Biochemist: How does the starting design, a 64-residue minibinder, sit on its target, the RNA 2',3'-cyclic phosphodiesterase from Chloroflexota?

The target is: MRAFVAIELPLSVQTALAGVGAQLRAALPNQRVRWVAPSHIHLTIKFLGEISSMQADDLAGDLLPVAVQLLPIRLALGAAGCFSQRGMPGALWVGLSGEKTPLNGLQRAVEAAALARGHQPETRAFRPHLTLGRFGAGLPAAAAGQVAAALQKVEVPLNGHWIASDFSLMRSELLATGAKYTRLHKFAFGGH

The starting design is: MSETIKEIKKLFKQLLDLVDYFYDEHVGDTEYSSPASKETLEQFYKNMSAILIKIKKEIEKLAQ

Structural biologist: It uses two helices and the loop between them. On the first helix, Asp17, Asp20, Asp24 and Glu25 form salt bridges with the target's Arg32, Arg34 and Arg2, while Leu18 and Tyr21 rest against target Leu174. In the loop, Tyr32 lies against target Phe47 and Arg134. The second helix meets target Glu50 and the stretch from target Leu174 to Ala176. These structures and every effect on binding we discuss come from a prediction model, so they are presumably sensible estimates, but none is a measurement.

Biochemist: Taking that as the parent sequence, what happens with glutamine in place of the binder's Glu25?

Structural biologist: The variant is about level by the score, so the parent sequence stays. Glutamine gives up the salt bridge to target Arg2 but still lies against it and makes a backbone hydrogen bond, which suggests the charge is dispensable.

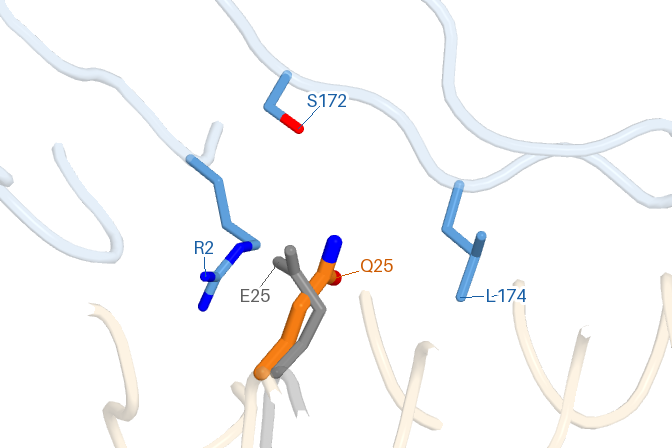
Glutamine in place of Glu25, with the old side chain gray, the new one orange, and target Arg2, Ser172 and Leu174 blue. In every panel, a dashed line is a polar contact in that particular model; the discussion ignores those that don't recur across predictions.

Biochemist: What about valine in place of Phe22 and tyrosine in place of Ser34?

Structural biologist: That pair is inferior by the score. In the parent sequence, Phe22 grazes target Leu174 and Ser34 hydrogen-bonds to target Arg2. Tyrosine may be too bulky for the serine's spot, but the variant has no reliable placement, and either substitution could be responsible.

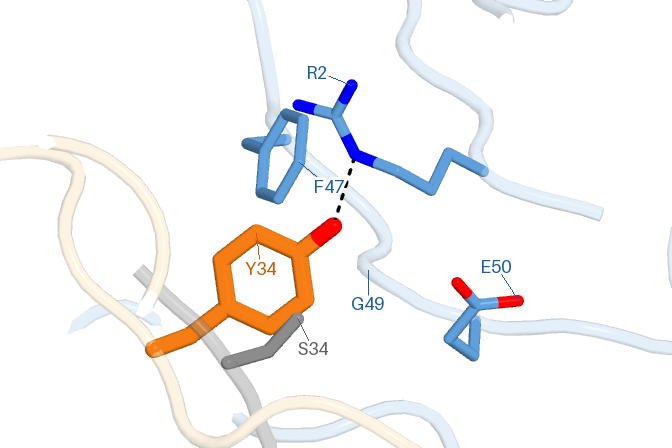
Tyrosine in place of Ser34, near target Arg2, Phe47, Gly49 and Glu50.

Biochemist: And tyrosine in place of Asp17, arginine in place of both Phe22 and His26, and asparagine in place of Ser34?

Structural biologist: By the score it is inferior, and its position on the target is uncertain. It removes the acid paired with target Arg32 and puts a positive charge where His26 meets target Arg2. Both seem ill suited to an arginine-rich surface, though neither is isolated.

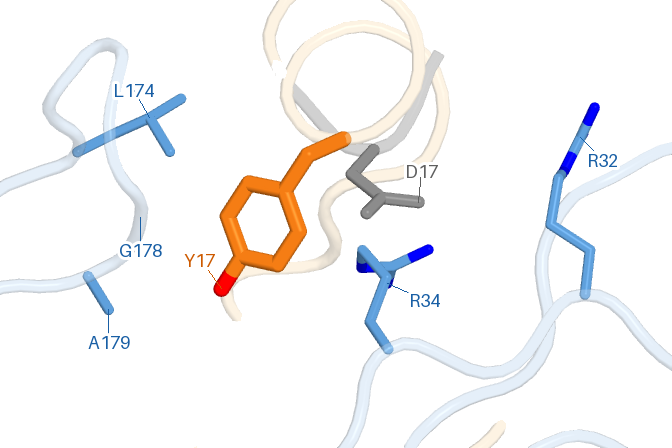
Tyrosine in place of Asp17, with target Arg32, Arg34 and Leu174.

Biochemist: How about alanine in place of Leu18, tryptophan in place of Phe22, aspartate in place of Glu25 and histidine in place of Asn47?

Structural biologist: This variant is also inferior by the score. Leu18, Phe22 and Asn47 all border target Leu174, so that patch may be disturbed, while aspartate has less reach toward target Arg2. No dependable arrangement emerges to check either idea.

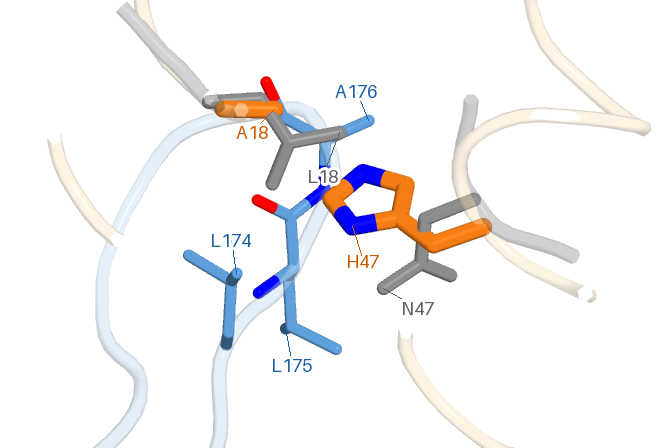
Histidine in place of Asn47 and alanine in place of Leu18, beside target Leu174, Leu175 and Ala176.

Biochemist: What does tryptophan in place of Tyr32 do?

Structural biologist: It makes the design inferior by the score, with no trustworthy placement. Tyr32 lies against target Phe47 and Arg134, hydrogen-bonds to the latter, and has a backbone hydrogen bond with target Arg2. The larger ring, which lacks the hydroxyl, probably fits that niche less well.

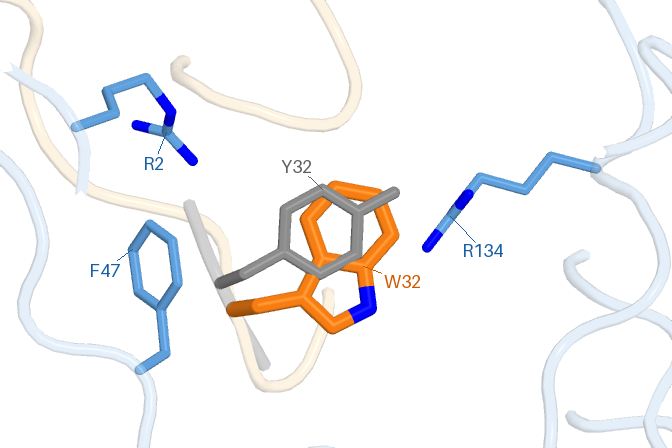
Tryptophan in place of Tyr32, among target Arg2, Phe47 and Arg134.

Biochemist: And tyrosine in place of Asp29?

Structural biologist: The result is inferior by the score, and the docking is unsettled. Asp29 only brushes target Gln85 and Arg124, so its contacts do not explain this.

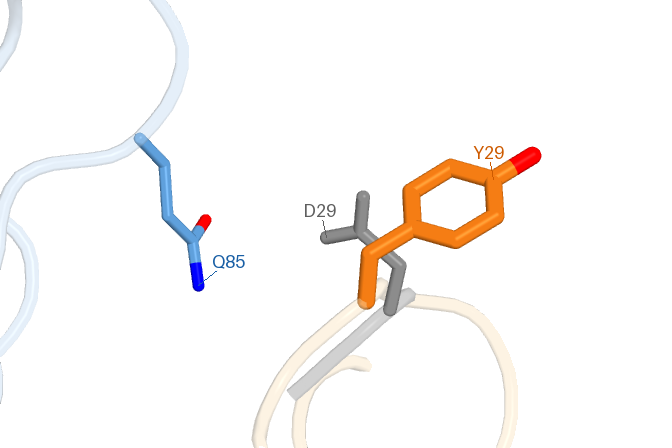
Tyrosine in place of Asp29, near target Gln85.

Biochemist: Suppose valine in place of Phe22 comes with histidine in place of Ser37?

Structural biologist: That is inferior by the score too. Ser37 rests against target Glu50 and Phe22 skims target Leu174, but the new contacts cannot be assigned with confidence. Both variants with Val22 fall behind, although each carries a second substitution.

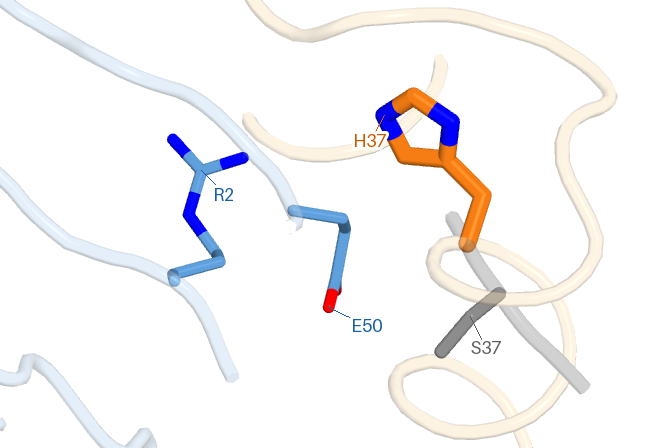
Histidine in place of Ser37, with the variant overlaid on the earlier design's pose, near target Arg2 and Glu50.

Biochemist: What about glutamate in place of Asp17?

Structural biologist: It is inferior by the score despite keeping the charge. Asp17 forms a salt bridge with target Arg32 and touches target Arg34. An extra methylene may spoil that geometry, though the modelled complex is too uncertain to show it.

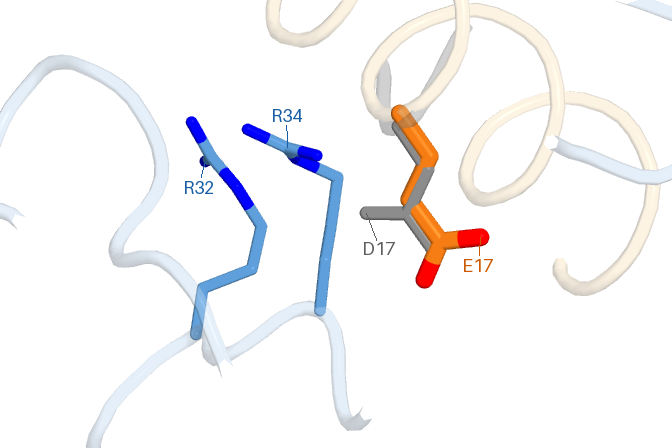
Glutamate in place of Asp17, beside target Arg32 and Arg34.

Biochemist: And histidine in place of Leu18 with tyrosine in place of Asn47?

Structural biologist: The pair comes out inferior by the score, without a clear placement. Leu18 contacts target Leu174, and Asn47 hydrogen-bonds to that residue's backbone. Two rings might crowd this segment, but their effects cannot be separated.

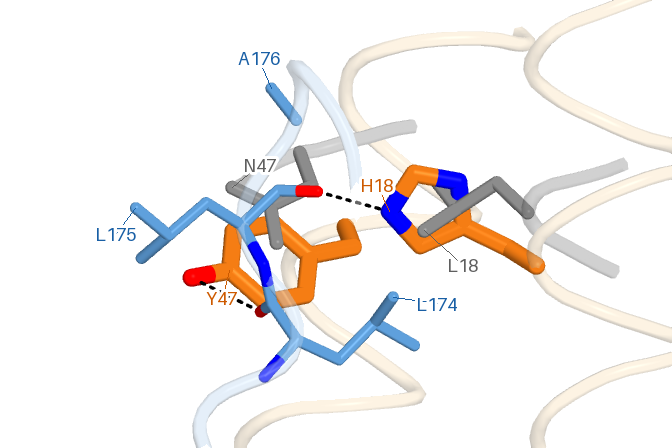
Histidine in place of Leu18 and tyrosine in place of Asn47, by target Leu174, Leu175 and Ala176.

Biochemist: What happens with glutamate in place of Tyr21?

Structural biologist: This variant is far superior by the score and becomes the parent sequence. Tyrosine lies against target Leu174 and Ala179. Glutamate keeps the first contact and adds a salt bridge to target Arg34, already a partner of the binder's Asp24. Its methylenes apparently supply enough packing, while its carboxylate complements the positive surface.

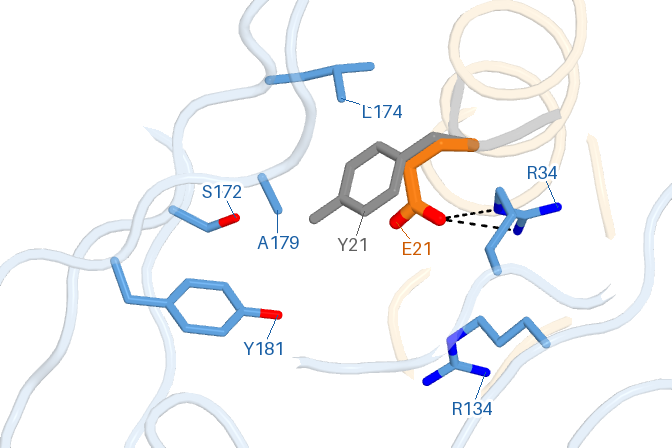
Glutamate in place of Tyr21, with target Arg34, Arg134, Leu174 and Ala179.

Biochemist: From there, what about glutamate in place of each of Lys9, Tyr32 and Thr40, plus threonine in place of Ser34?

Structural biologist: Against the new parent sequence, it is inferior by the score. Glu32 forms a salt bridge with target Arg134, Thr34 keeps the hydrogen bond to target Arg2, and position 9 has no lasting contact either way. However, Glu40 sits near target Glu50, and the binder's Glu31 loses its hydrogen bond to target His129. Repulsion between the acids, or losing the aromatic ring, could outweigh the new salt bridge.

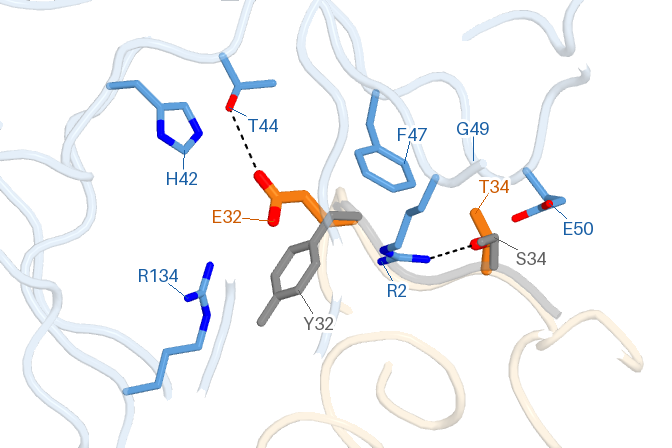
Glutamate in place of Tyr32 and threonine in place of Ser34, with target Arg2, Phe47, Glu50 and Arg134.

Biochemist: And arginine in place of Tyr45 with alanine in place of Asn47?

Structural biologist: Together they are superior by the score, and both carry forward. Position 45 has no persistent target contact before or after. Ala47 gives up the hydrogen bond to target Leu174's backbone but still touches target Ala176. Elsewhere, Ser37 and Gln43 gain hydrogen bonds to target Glu50 and Glu173 respectively, while Asp20 leaves target Gly136. The binder may be settling differently, though neither substitution can take sole credit.

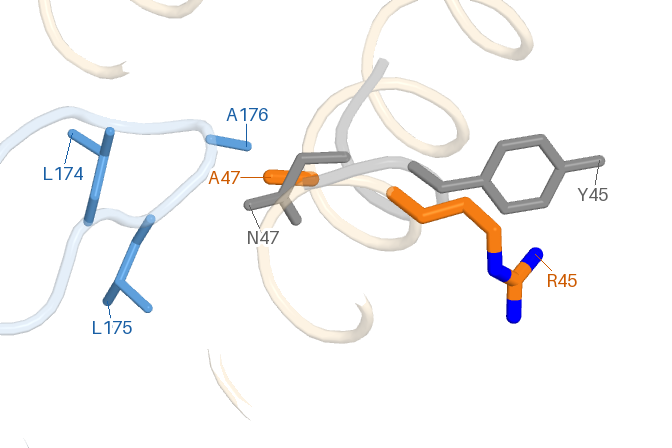
Alanine in place of Asn47 and arginine in place of Tyr45, with target Leu174, Leu175 and Ala176.

Biochemist: How does arginine in place of Leu16 fare?

Structural biologist: By the score, it is inferior. Leucine only grazes target Arg32, whereas arginine presses a like charge against it, and Asp17 loses its salt bridge there. Gln14 and Glu31 also lose contacts with target Ala176 and His129. New loop contacts with target Gln85 and Arg124 seem not to compensate.

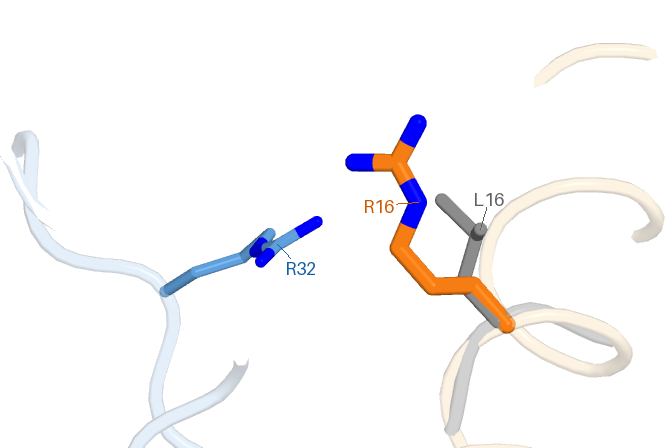
Arginine in place of Leu16, beside target Arg32.

Biochemist: What about alanine in place of Lys13, asparagine in place of Asp20, isoleucine in place of Phe22 and valine in place of Ser34?

Structural biologist: That variant is far inferior by the score and cannot be placed reliably. Lys13 hardly reaches target Val33, but Asp20 pairs with target Arg32, Phe22 contacts target Leu174, and Ser34 hydrogen-bonds to target Arg2. Losing a charge and a hydroxyl together plausibly undermines two separate anchors.

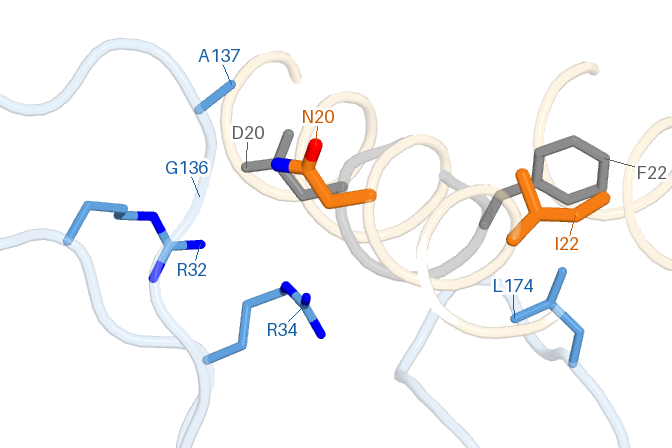
Asparagine in place of Asp20 and isoleucine in place of Phe22, with target Arg32, Arg34 and Leu174.

Biochemist: And glutamate in place of Asp20, alanine in place of Asp24, methionine in place of Glu25 and valine in place of Ile51?

Structural biologist: It too is far inferior by the score, with no credible docking. The three original acids pair with target Arg32, Arg34 and Arg2 respectively, and Ile51 touches target Ala176. Removing two charges and lengthening the third acid probably erodes the match to the arginines, but individual costs are unknown.

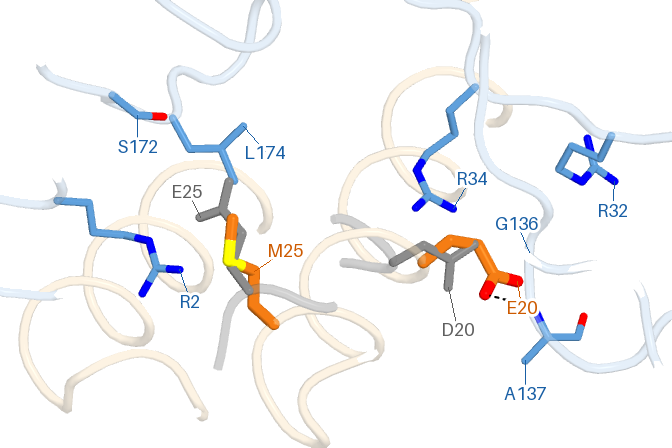
Glutamate in place of Asp20 and methionine in place of Glu25, with target Arg2, Arg32 and Arg34.

Biochemist: What does tryptophan in place of Leu16 do?

Structural biologist: It leaves the score essentially unchanged, so the parent sequence stays. Tryptophan lies against target Arg32 more fully than leucine, while Ser37 loses its packing with target Glu50. That suggests arginine's trouble at position 16 is charge more than bulk.

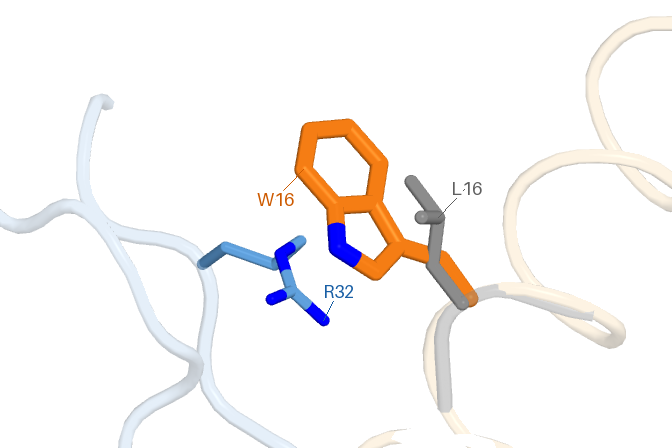
Tryptophan in place of Leu16, beside target Arg32.

Biochemist: How about phenylalanine in place of Gln14, serine in place of Leu16, glutamate in place of Asp29 and arginine in place of Glu31?

Structural biologist: The combination is inferior by the score. Ser16 gains a hydrogen bond to target Arg32, and Glu29 keeps a salt bridge with target Arg86, but Phe14 loses glutamine's packing and hydrogen bond at target Ala176. Arg31 trades the bond to target His129 for bonds to target Glu122 and Ala125, while bringing positive charge near target Arg124. The losses and repulsion may outweigh the gains.

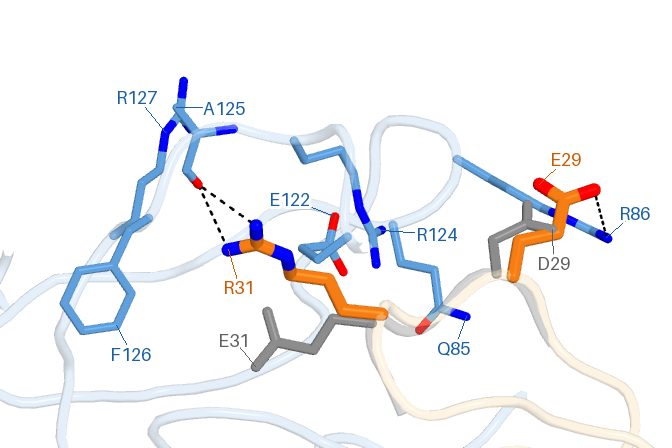
Arginine in place of Glu31 and glutamate in place of Asp29, with target Arg86, Glu122, Arg124 and Ala125.

Biochemist: And asparagine in place of Leu18, glutamine in place of Glu25, threonine in place of Ser37 and glutamate in place of Ala50?

Structural biologist: This set is superior by the score, and all four are kept. Asn18 still touches target Leu174 and adds a hydrogen bond to target Leu175's backbone. Gln25 exchanges its salt bridge with target Arg2 for a hydrogen bond. Thr37 touches target Glu50 without serine's hydrogen bond, the binder's own Glu50 newly reaches target Ala176, and Ser34 gains contact with target Phe47. Since Gln25 alone is neutral in the starting design, the benefit may lie with the others or the combination.

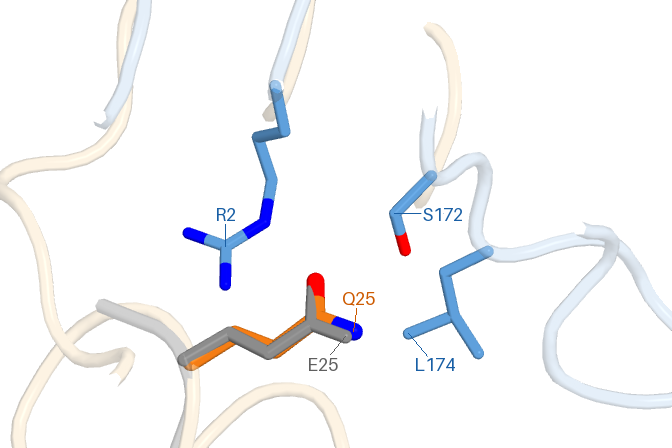
Glutamine in place of Glu25, with target Arg2, Ser172 and Leu174.

Biochemist: Which design is best overall?

Structural biologist: That one, which is far superior to the start by the score and has a confidently predicted interface. It carries Asn18, Glu21, Gln25, Thr37, Arg45, Ala47 and Glu50.

Its sequence is: MSETIKEIKKLFKQLLDNVDEFYDQHVGDTEYSSPATKETLEQFRKAMSEILIKIKKEIEKLAQ

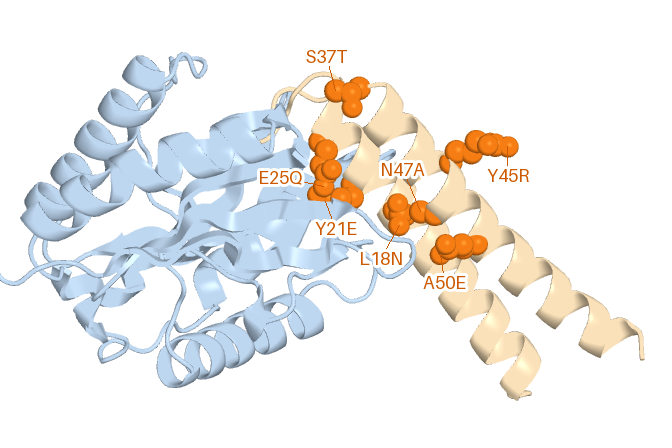
The whole final complex, with the target pale blue, the binder pale orange, and side chains that differ from the start as orange spheres.

Biochemist: So what does this target want from a binder?

Structural biologist: The predictions favor an acidic helix face against target Arg32 and Arg34: aspartates at binder positions 17, 20 and 24, and glutamate at 21, the one substitution that helps in isolation. Length seems to matter at 17, while 25 accepts glutamate or glutamine against target Arg2.

In the binder's loop, they favor Tyr32 against target Phe47 and Arg134, Glu31 toward target His129, and a small hydroxyl side chain at 34 for target Arg2. Along target Leu174 to Ala176, the favored design uses the amides of Gln14 and Asn18 to reach the backbone, with packing from Phe22, Ala47, Glu50 and Ile51, although those positions only change in combinations.

The predictions disfavor positive charge beside the target's arginines, tryptophan at 32 and tyrosine at 29. Less certainly, they argue against an acid at 40 next to target Glu50, and against stripping several acids from the first helix at once.